The target was Cys-tRNA(Pro)/Cys-tRNA(Cys) deacylase from Enterococcaceae.

Target sequence: MSNAVEEFLIAKNVPFESFTFDVSDEENGRAEAEKLQLTVTTIYKTLVLKGNKTGTVIALVPLDGRLDYKKTAKASGNRKVGFPPMEYVLAATGYPHGANTPIGIFMQHPDYVQIFDTSILAHEEVIVSSGELGHSVKVQVNDLLTLIAPIQADILSA

Starting minibinder sequence: DVLEELEEAAKTGEPLSPKIQKALKKKLKIYTGEDFSEAEAYMKKDADGDSDYVLKFPDSKIEIEFWADKDKMKELEKIVKKQ

Folding the sequences together gives this model.
């Protein structure tokens, strides 16, 4: 209940629905979404990357999607992007892997480059992590785009 | 030495050793949630001297490459040694 992301959304008058996922079983997000009767295609994962020119890059892609690193580098103004060490991620975002949240990262680091894959535009609502393992929020896509103002680009692999 | 193996693999184009591939795929599973068990992992160096990890999927012929600077290689070495 007193999740910092949820409190921020309340303060911004952004409607959301809160979810808890069971991640103790080596997390198969698709299986857990089916158990909760969620539309899997609206679940987006947050990837934390490092670019050679701009530093930290946040990429939002479908849970079932595979990131295209060249497209991501181009969209973010970098020549190369990659996965930094685990200690870099924790220091840069404050979140462990699996709990990274575009909303929480925006709250603390509005200057970080965030790129949302353009597939998100096909949905009215999206489910993203809320900064605690196994916790997510469902929000309207237009509210999320207004709040964060990310770069919107095709960053998916074929 | 893992760092030396990575540098040599970038020169030869040979697949990474099974121990190193296991460590890389473990890191990627943590970071992305994806299972890369069907891919074979390589190193390459581009014209600017930057190193990349390369994952090749033999059935689909998909290749994924992403930046592998010194810090990323050192982390992979740590993961290998913990195995």
């Amino acid at each position: 209940m007193s999740n910092a992301v949820e409190e921020f959304l309340i303060a911004k008058n952004v409607p959301f629905e809160s979810f808890t996922f069971d991640v103790s079983d080596e997390e198969n997000g698709r299986a857990e979404a089916e158990k909760l009767q969620l539309t899997v295609t609206t679940i987006y994962k947050t990837l934390v990357l490092k670019g050679n020119k701009t530093g930290t890059v946040i990429a939002l892609v479908p849970l079932d999607g595979r990131l295209d690193y060249k497209k991501t580098a181009k969209a973010s103004g970098n020549r190369k992007v990659g996965f930094p060490p685990m200690e870099y991620v924790l220091a840069a975002t404050g979140y462990p892997h699996g709990a990274n949240t575009p909303i929480g990262i925006f709250m603390q680091h509005p200057d970080y480059v965030q790129i949302f894959d353009t597939s998100i535009l096909a949905h009215e609502e999206v489910i993203v992590s809320s900064g605690e393992l196994g916790h997510s929020v469902k929000v309207q896509v237009n509210d999320l785009l207004t709040l964060i103002a990310p770069i919107q680009a095709d960053i998916l692999s074929a | 030495d893992v760092l030396e193996e990575l540098e040599e693999a970038a020169k030869t184009g040979e697949p990474l050793s099974p121990k190193i591939q296991k460590a890389l795929k473990k890191k990627l599973k943590i970071y992305t949630g994806e299972d890369f068990s069907e891919a074979e992992a390589y190193m390459k160096k581009d014209a600017d001297g930057d190193s990349d990890y390369v994952l090749k999927f033999p059935d689909s012929k998909i290749e994924i490459e992403f930046w592998a600077d010194k810090d990323k290689m050192k982390e992979l070495e740590k993961i290998v040694k913990k195995q």

All structures and binding outcomes described here were computed rather than measured.

## Mutant 1: Ile30

The binder was changed at isoleucine 30, to tyrosine, and predicted binding was impaired. Ile30, in helix 2, had rested against target His97. Tyrosine kept that contact, added a hydrogen bond to His97 through its own backbone, and reached target Met86. However, binder Lys27 lost its hydrogen bond to the backbone of target Phe83, and binder Tyr31 lost packing against target Pro84 and His97. The larger ring may have unsettled its neighbours. The starting design remained the running best.

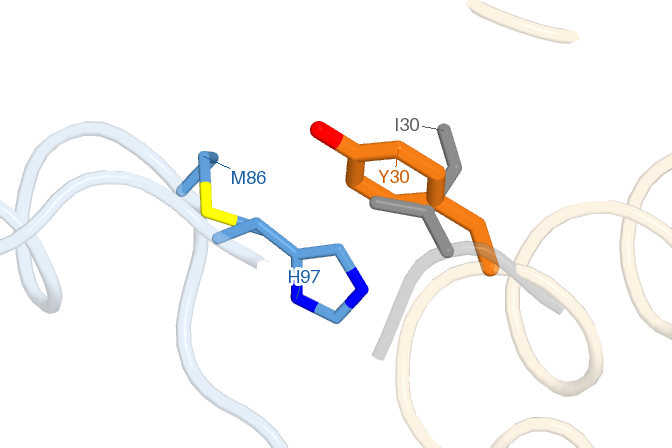
Isoleucine 30 (gray) to tyrosine (orange), with target Met86 and His97 in blue. Only one of the repeated predictions is pictured each time, with dashes for its possible hydrogen bonds; the description keeps to bonds found in a majority of the models.

## Mutant 2: Asp46

With aspartate 46 changed to tryptophan, binding was expected to decrease sharply relative to the running best. Asp46, in strand 1, had formed salt bridges with target Arg79 and Lys80. The mutant could not be placed reliably on the target, so its contacts were unknown. Replacing a small acid with a bulky neutral ring probably removed an important attraction to this basic loop.

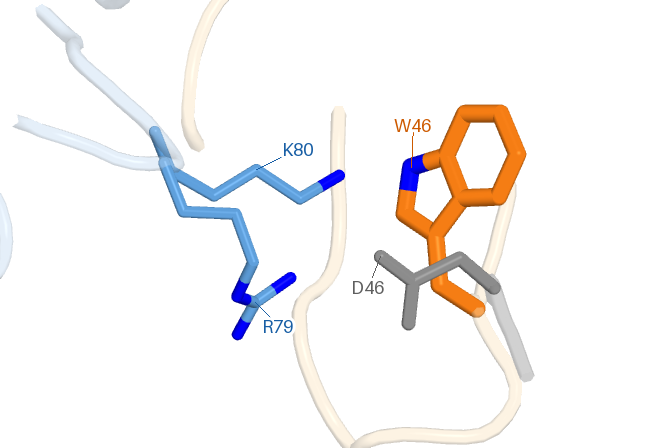
Aspartate 46 to tryptophan, superimposed on the earlier design's pose, with target Arg79 and Lys80.

## Mutant 3: Ile62

Isoleucine 62 to glutamate was predicted to be favorable for binding. Ile62, in strand 3, had only grazed target Arg66 and Ala158. Glutamate formed a salt bridge with Arg66 and a hydrogen bond to target Ser157. A carboxylate apparently suited this charged, polar spot better than a hydrocarbon side chain. The mutant became the running best, and Glu62 was carried forward.

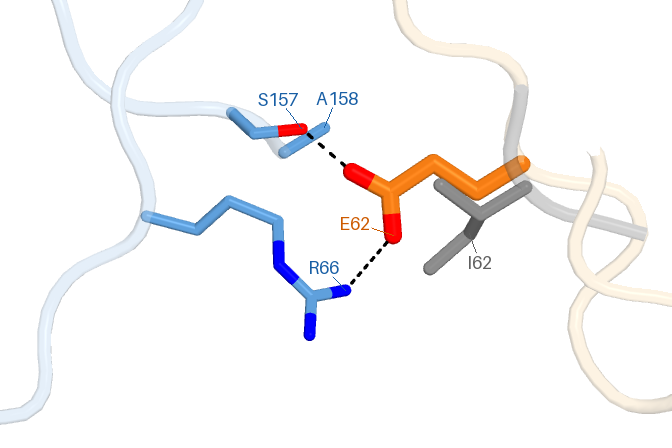
Isoleucine 62 to glutamate, with target Arg66, Ser157 and Ala158.

## Mutant 4: Ile64

For isoleucine 64 to valine, modelled binding deteriorated relative to the running best. In strand 3, Ile64 had leaned on target Arg66, whereas the shorter valine met target Tyr69. Binder Lys27 and Tyr31 lost packing against target Phe83 and Pro84, respectively, although contacts with target Leu47 and Pro85 appeared elsewhere. The extra carbon of isoleucine may have helped seat the strand, and Ile64 was kept.

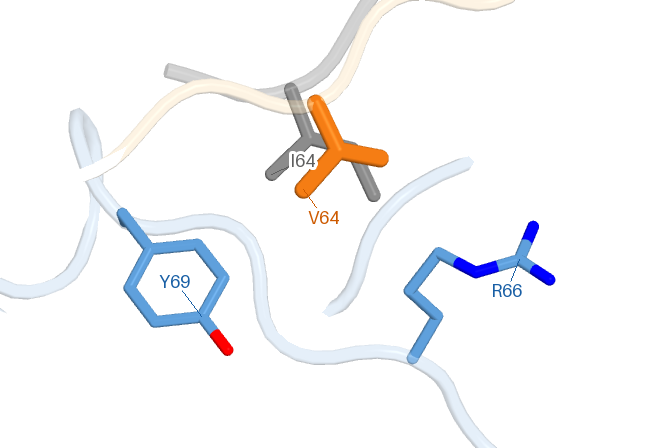
Isoleucine 64 to valine, with target Arg66 and Tyr69.

## Mutant 5: Lys27 and Leu28

The mutant combining lysine 27 to arginine with leucine 28 to alanine looked, in the prediction, like a far worse binder than the running best. Both original helix 2 residues had lain against target Phe83, and Lys27 had also hydrogen-bonded to its backbone. Arg27 merely brushed target Pro85, and Ala28 made no consistent contact. Uncovering the hydrophobic Phe83 ring was a plausible cause, but the two changes could not be judged separately. Neither was kept.

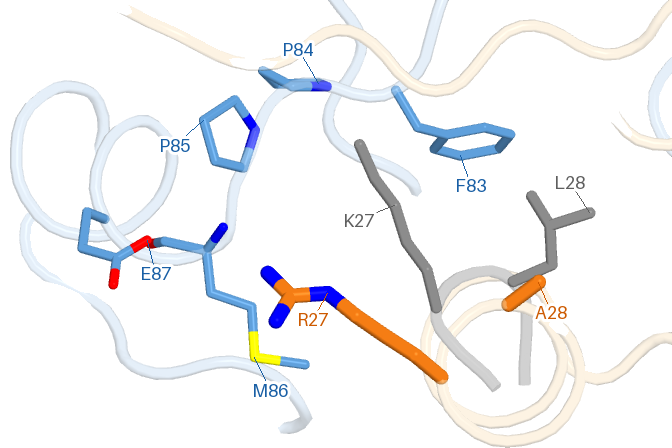
Lysine 27 to arginine and leucine 28 to alanine, with target Phe83 through Glu87.

## Mutant 6: Glu75

For glutamate 75 to lysine, binding was expected to be much weaker than that of the running best. Glu75, in helix 3, had touched target Pro85 and hydrogen-bonded to the backbone of target Met86. No dependable binding arrangement emerged for the mutant. A carboxylate can accept a hydrogen bond from a backbone amide, which a lysine side chain cannot, and this may explain the loss. Glu75 was retained.

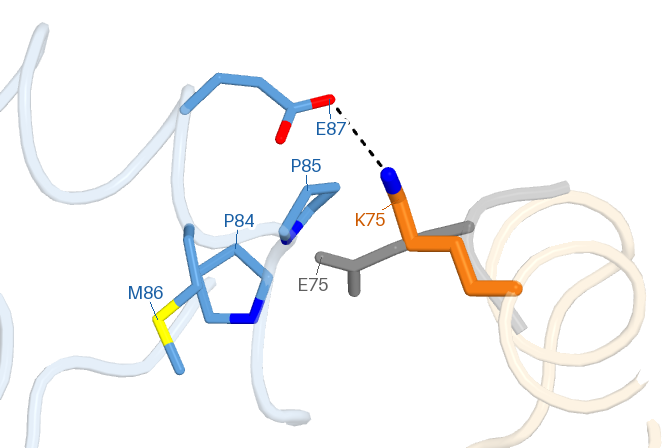
Glutamate 75 to lysine, with target Pro84, Pro85, Met86 and Glu87.

## Mutant 7: Thr32 and Trp67

The binder received two changes, threonine 32 to methionine and tryptophan 67 to leucine, and a large predicted impairment followed. In helix 2, Met32 kept contact with target Phe83 and reached Leu47, Leu49 and Tyr69, but lost the hydrogen bond from its backbone to target Lys45. In strand 3, Trp67 had spread across target Lys50, Gly51, Asn52, Lys80 and Val81. Leucine retained only the Asn52 contact and the backbone pairing with Val81. Either change could have been responsible, and both were discarded.

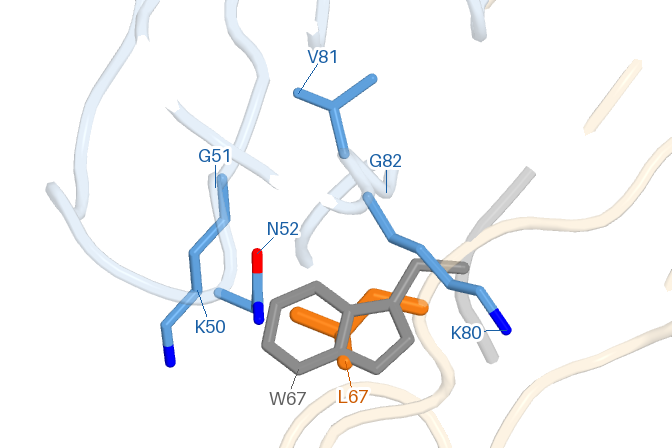
Tryptophan 67 to leucine, with target Lys50 through Asn52 and Lys80 through Gly82.

## Mutant 8: Ile30

When isoleucine 30 to tyrosine was tried with Glu62 present, binding was expected to decrease greatly relative to the running best. Tyrosine again added contact with target Met86 and a backbone hydrogen bond to target His97. Binder Lys27 lost both its packing and its hydrogen bond with target Phe83, and binder Tyr31 lost packing against target Pro84. Local gains again seemed to come at the neighbours' expense, so Ile30 stayed.

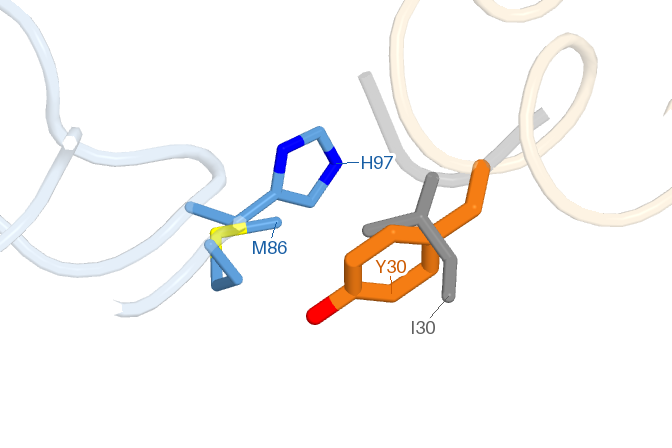
Isoleucine 30 to tyrosine, beside target Met86 and His97.

## Mutant 9: Ile30 and Tyr31

Isoleucine 30 to phenylalanine together with tyrosine 31 to glutamine was computed to be unfavorable for binding. Phe30 touched target Met86 as well as His97. Gln31 kept the hydrogen bond to the backbone of target Pro84, lost the one to Met86, and nestled among Phe83, Met86 and His97. Binder Lys27 left target Phe83 for the Pro84 backbone. Binder Glu34 gained a salt bridge with target Lys45, while binder Glu62 lost its bridge with target Arg66. The result echoed the earlier aromatic changes at position 30 without isolating that cause, and the pair was dropped.

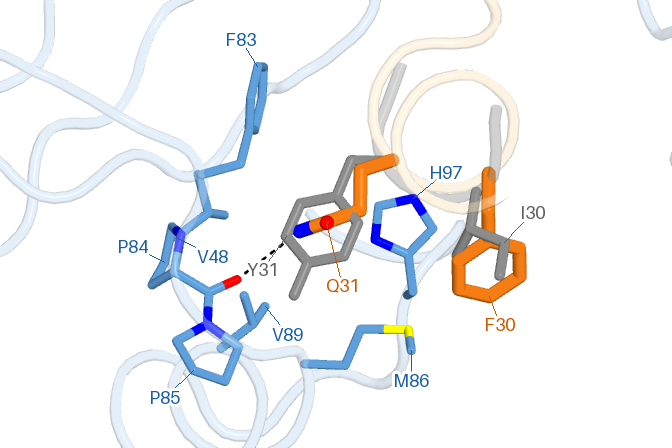
Isoleucine 30 to phenylalanine and tyrosine 31 to glutamine, with target Phe83 through Met86 and His97.

## Mutant 10: Trp67

For tryptophan 67 to tyrosine, predicted binding deteriorated markedly relative to the running best. Tyrosine preserved the backbone pairing with target Val81 and the packing against Asn52, Lys80 and Val81, but no longer reached Lys50 or Gly51. This single change suggested that the site needed the breadth of the two-ring indole, which a smaller aromatic could not supply. Trp67 was kept.

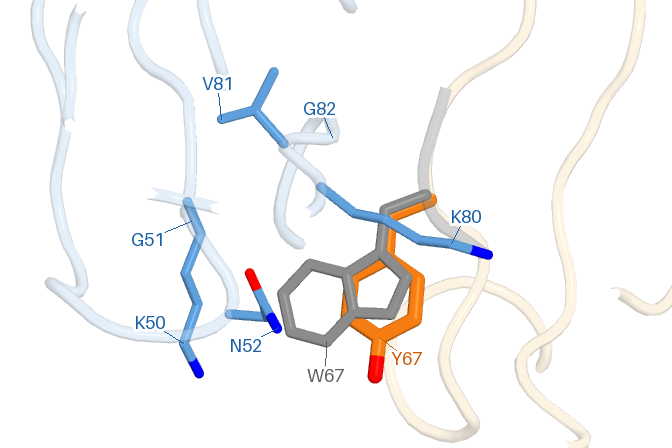
Tryptophan 67 to tyrosine, with target Lys50, Gly51, Asn52, Lys80 and Val81.

## Mutant 11: Thr32

The threonine 32 to isoleucine mutant looked, as modelled, like a much worse binder than the running best. Like threonine, isoleucine touched target Phe83 and hydrogen-bonded through its backbone to target Lys45, and it also reached Leu47. Binder Lys27 and Tyr31 lost packing against target Phe83 and His97, respectively. Extra bulk or the missing hydroxyl may have disturbed helix 2, but the contacts did not explain so large a loss. Thr32 was retained.

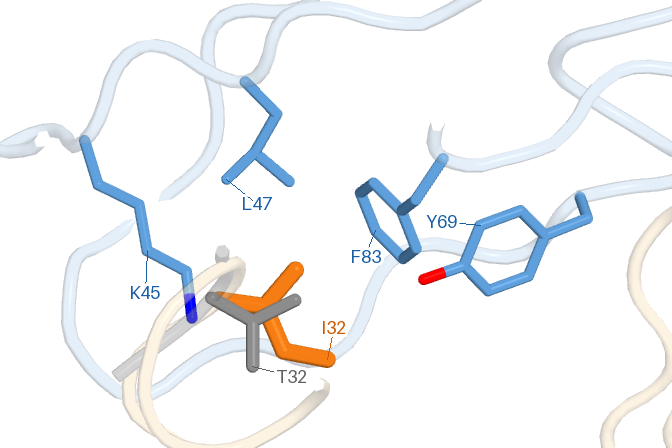
Threonine 32 to isoleucine, with target Lys45, Leu47, Tyr69 and Phe83.

## Mutant 12: Glu65 and Glu75

For glutamate 65 to aspartate combined with glutamate 75 to glycine, binding was expected to be far weaker than that of the running best. Glu65, in strand 3, had formed a salt bridge with target Lys70, and Glu75 had engaged target Pro85 and Met86. The mutant's placement was too uncertain to assign contacts. Aspartate shortens the reach of the charge, while glycine removes the side chain and tends to destabilize helices. Either could have contributed, and neither was kept.

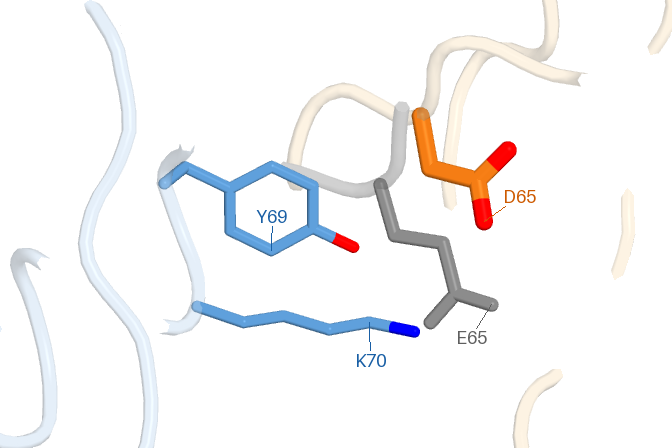
Glutamate 65 to aspartate, with target Tyr69 and Lys70.

## Mutant 13: Tyr31 and Asp48

The binder received the changes tyrosine 31 to glutamine and aspartate 48 to glutamate, and predicted binding was enhanced. Gln31 kept the contacts with target Phe83 and His97 and the hydrogen bond to the Pro84 backbone. Its packing shifted from Pro84 to Met86, whose backbone it no longer bonded. Binder Lys27 gained a hydrogen bond to the Pro84 backbone while keeping the one to Phe83. In a binder loop, Glu48 lay against target Arg79 without the salt bridge of Asp48.

The slimmer glutamine may have made room for Lys27, although neither change was tested alone. Both were carried forward in the new running best.

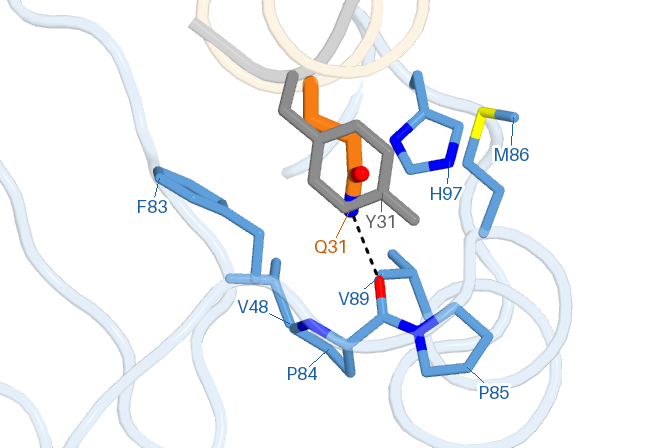
Tyrosine 31 to glutamine, with target Phe83 through Met86 and His97.

## Mutant 14: Gln31 and Glu65

With glutamine 31 returned to tyrosine and glutamate 65 changed to aspartate, binding was expected to decrease relative to the running best. Tyr31 added hydrogen bonds to target His97 and the Met86 backbone, but binder Lys27 lost its bond to target Pro84, and binder Ile30 lost contact with Met86. Either acid at position 65 only skimmed target Tyr69 and Lys70. This pointed toward position 31 as the cause without proving it. Neither change was adopted.

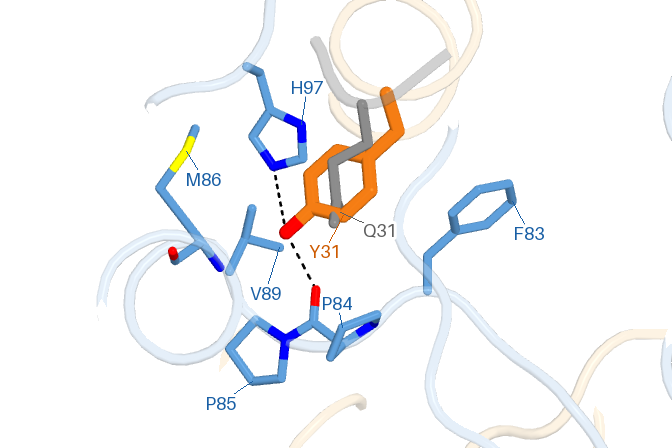
Glutamine 31 to tyrosine, with target Phe83 through Met86, Val89 and His97.

## Mutant 15: Lys27 and Lys70

Lysine 27 to arginine together with lysine 70 to glutamate was predicted to be neutral for binding. Arg27 settled against target Met86, giving up lysine's hydrogen bonds to the Phe83 and Pro84 backbones. Binder position 70, in helix 3, made no lasting target contact in either form. New contacts elsewhere, including a salt bridge from binder Asp69 to target Lys50, may have compensated. The tolerance of arginine here hinted that losing Leu28 mattered in mutant 5, though the backgrounds differed. The running best was unchanged.

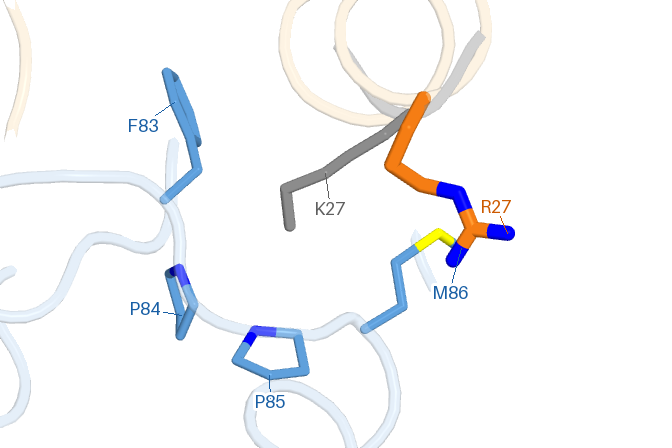
Lysine 27 to arginine, with target Phe83, Pro84, Pro85 and Met86.

## Mutant 16: Ile30

For isoleucine 30 to tyrosine, now beside Gln31, computed binding deteriorated relative to the running best. Ile30 already touched target Met86 and His97, so tyrosine gained no partner, and binder Lys27 again lost its hydrogen bond to the backbone of target Phe83. That loss accompanied every aromatic residue tried at position 30, suggesting that a ring there altered how helix 2 sat on the target. Ile30 was kept.

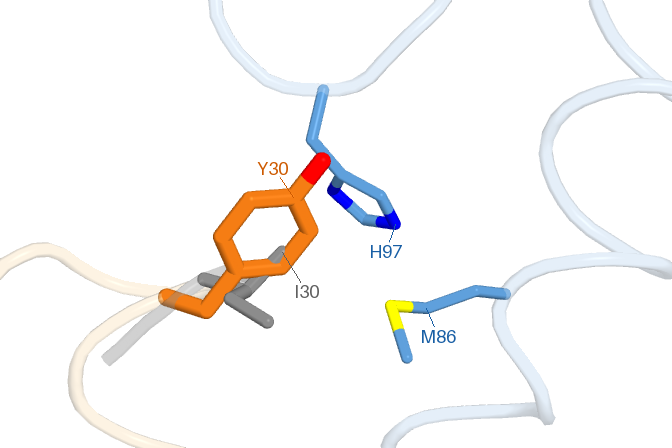
Isoleucine 30 to tyrosine, with target Met86 and His97.

## The final design

The overall best was mutant 13, which carried tyrosine 31 to glutamine, aspartate 48 to glutamate and isoleucine 62 to glutamate. It was predicted to bind far better than the starting design, and its interface was modelled with confidence.

Final sequence: DVLEELEEAAKTGEPLSPKIQKALKKKLKIQTGEDFSEAEAYMKKDAEGDSDYVLKFPDSKEEIEFWADKDKMKELEKIVKKQ

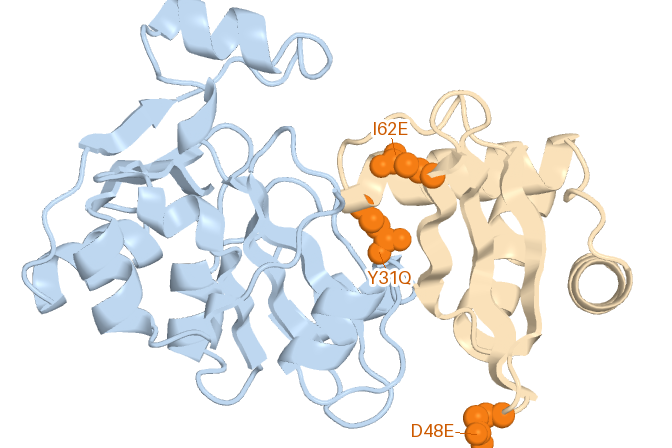
The final complex, with the target pale blue, the binder pale orange and the side chains that differ from the start as orange spheres.

## What the predictions favored

Around target Phe83 through Met86 and His97, the predictions favored moderately sized hydrophobic side chains (binder Leu28 and Ile30), the small polar Thr32, and side chains that hydrogen-bonded to the target backbone (Lys27, Gln31 and Glu75). Binder Phe66 and Lys72 also covered Phe83 but were not varied. On strand 3, they favored the full indole of Trp67 across the target's Lys50 and Lys80 segments, and isoleucine over valine at position 64.

The target's basic residues were matched by acids: binder Glu34 and Glu62 at Arg66, and binder Asp46, Asp50 and Asp52 at Arg79 and Lys80, with Glu48 alongside.

The predictions argued against aromatic rings at binder position 30, larger hydrophobic residues at 32, smaller residues at 67, and the tested replacements of the acids at 46 and 75. Extra contacts at a changed residue were generally not favored when its neighbours lost theirs.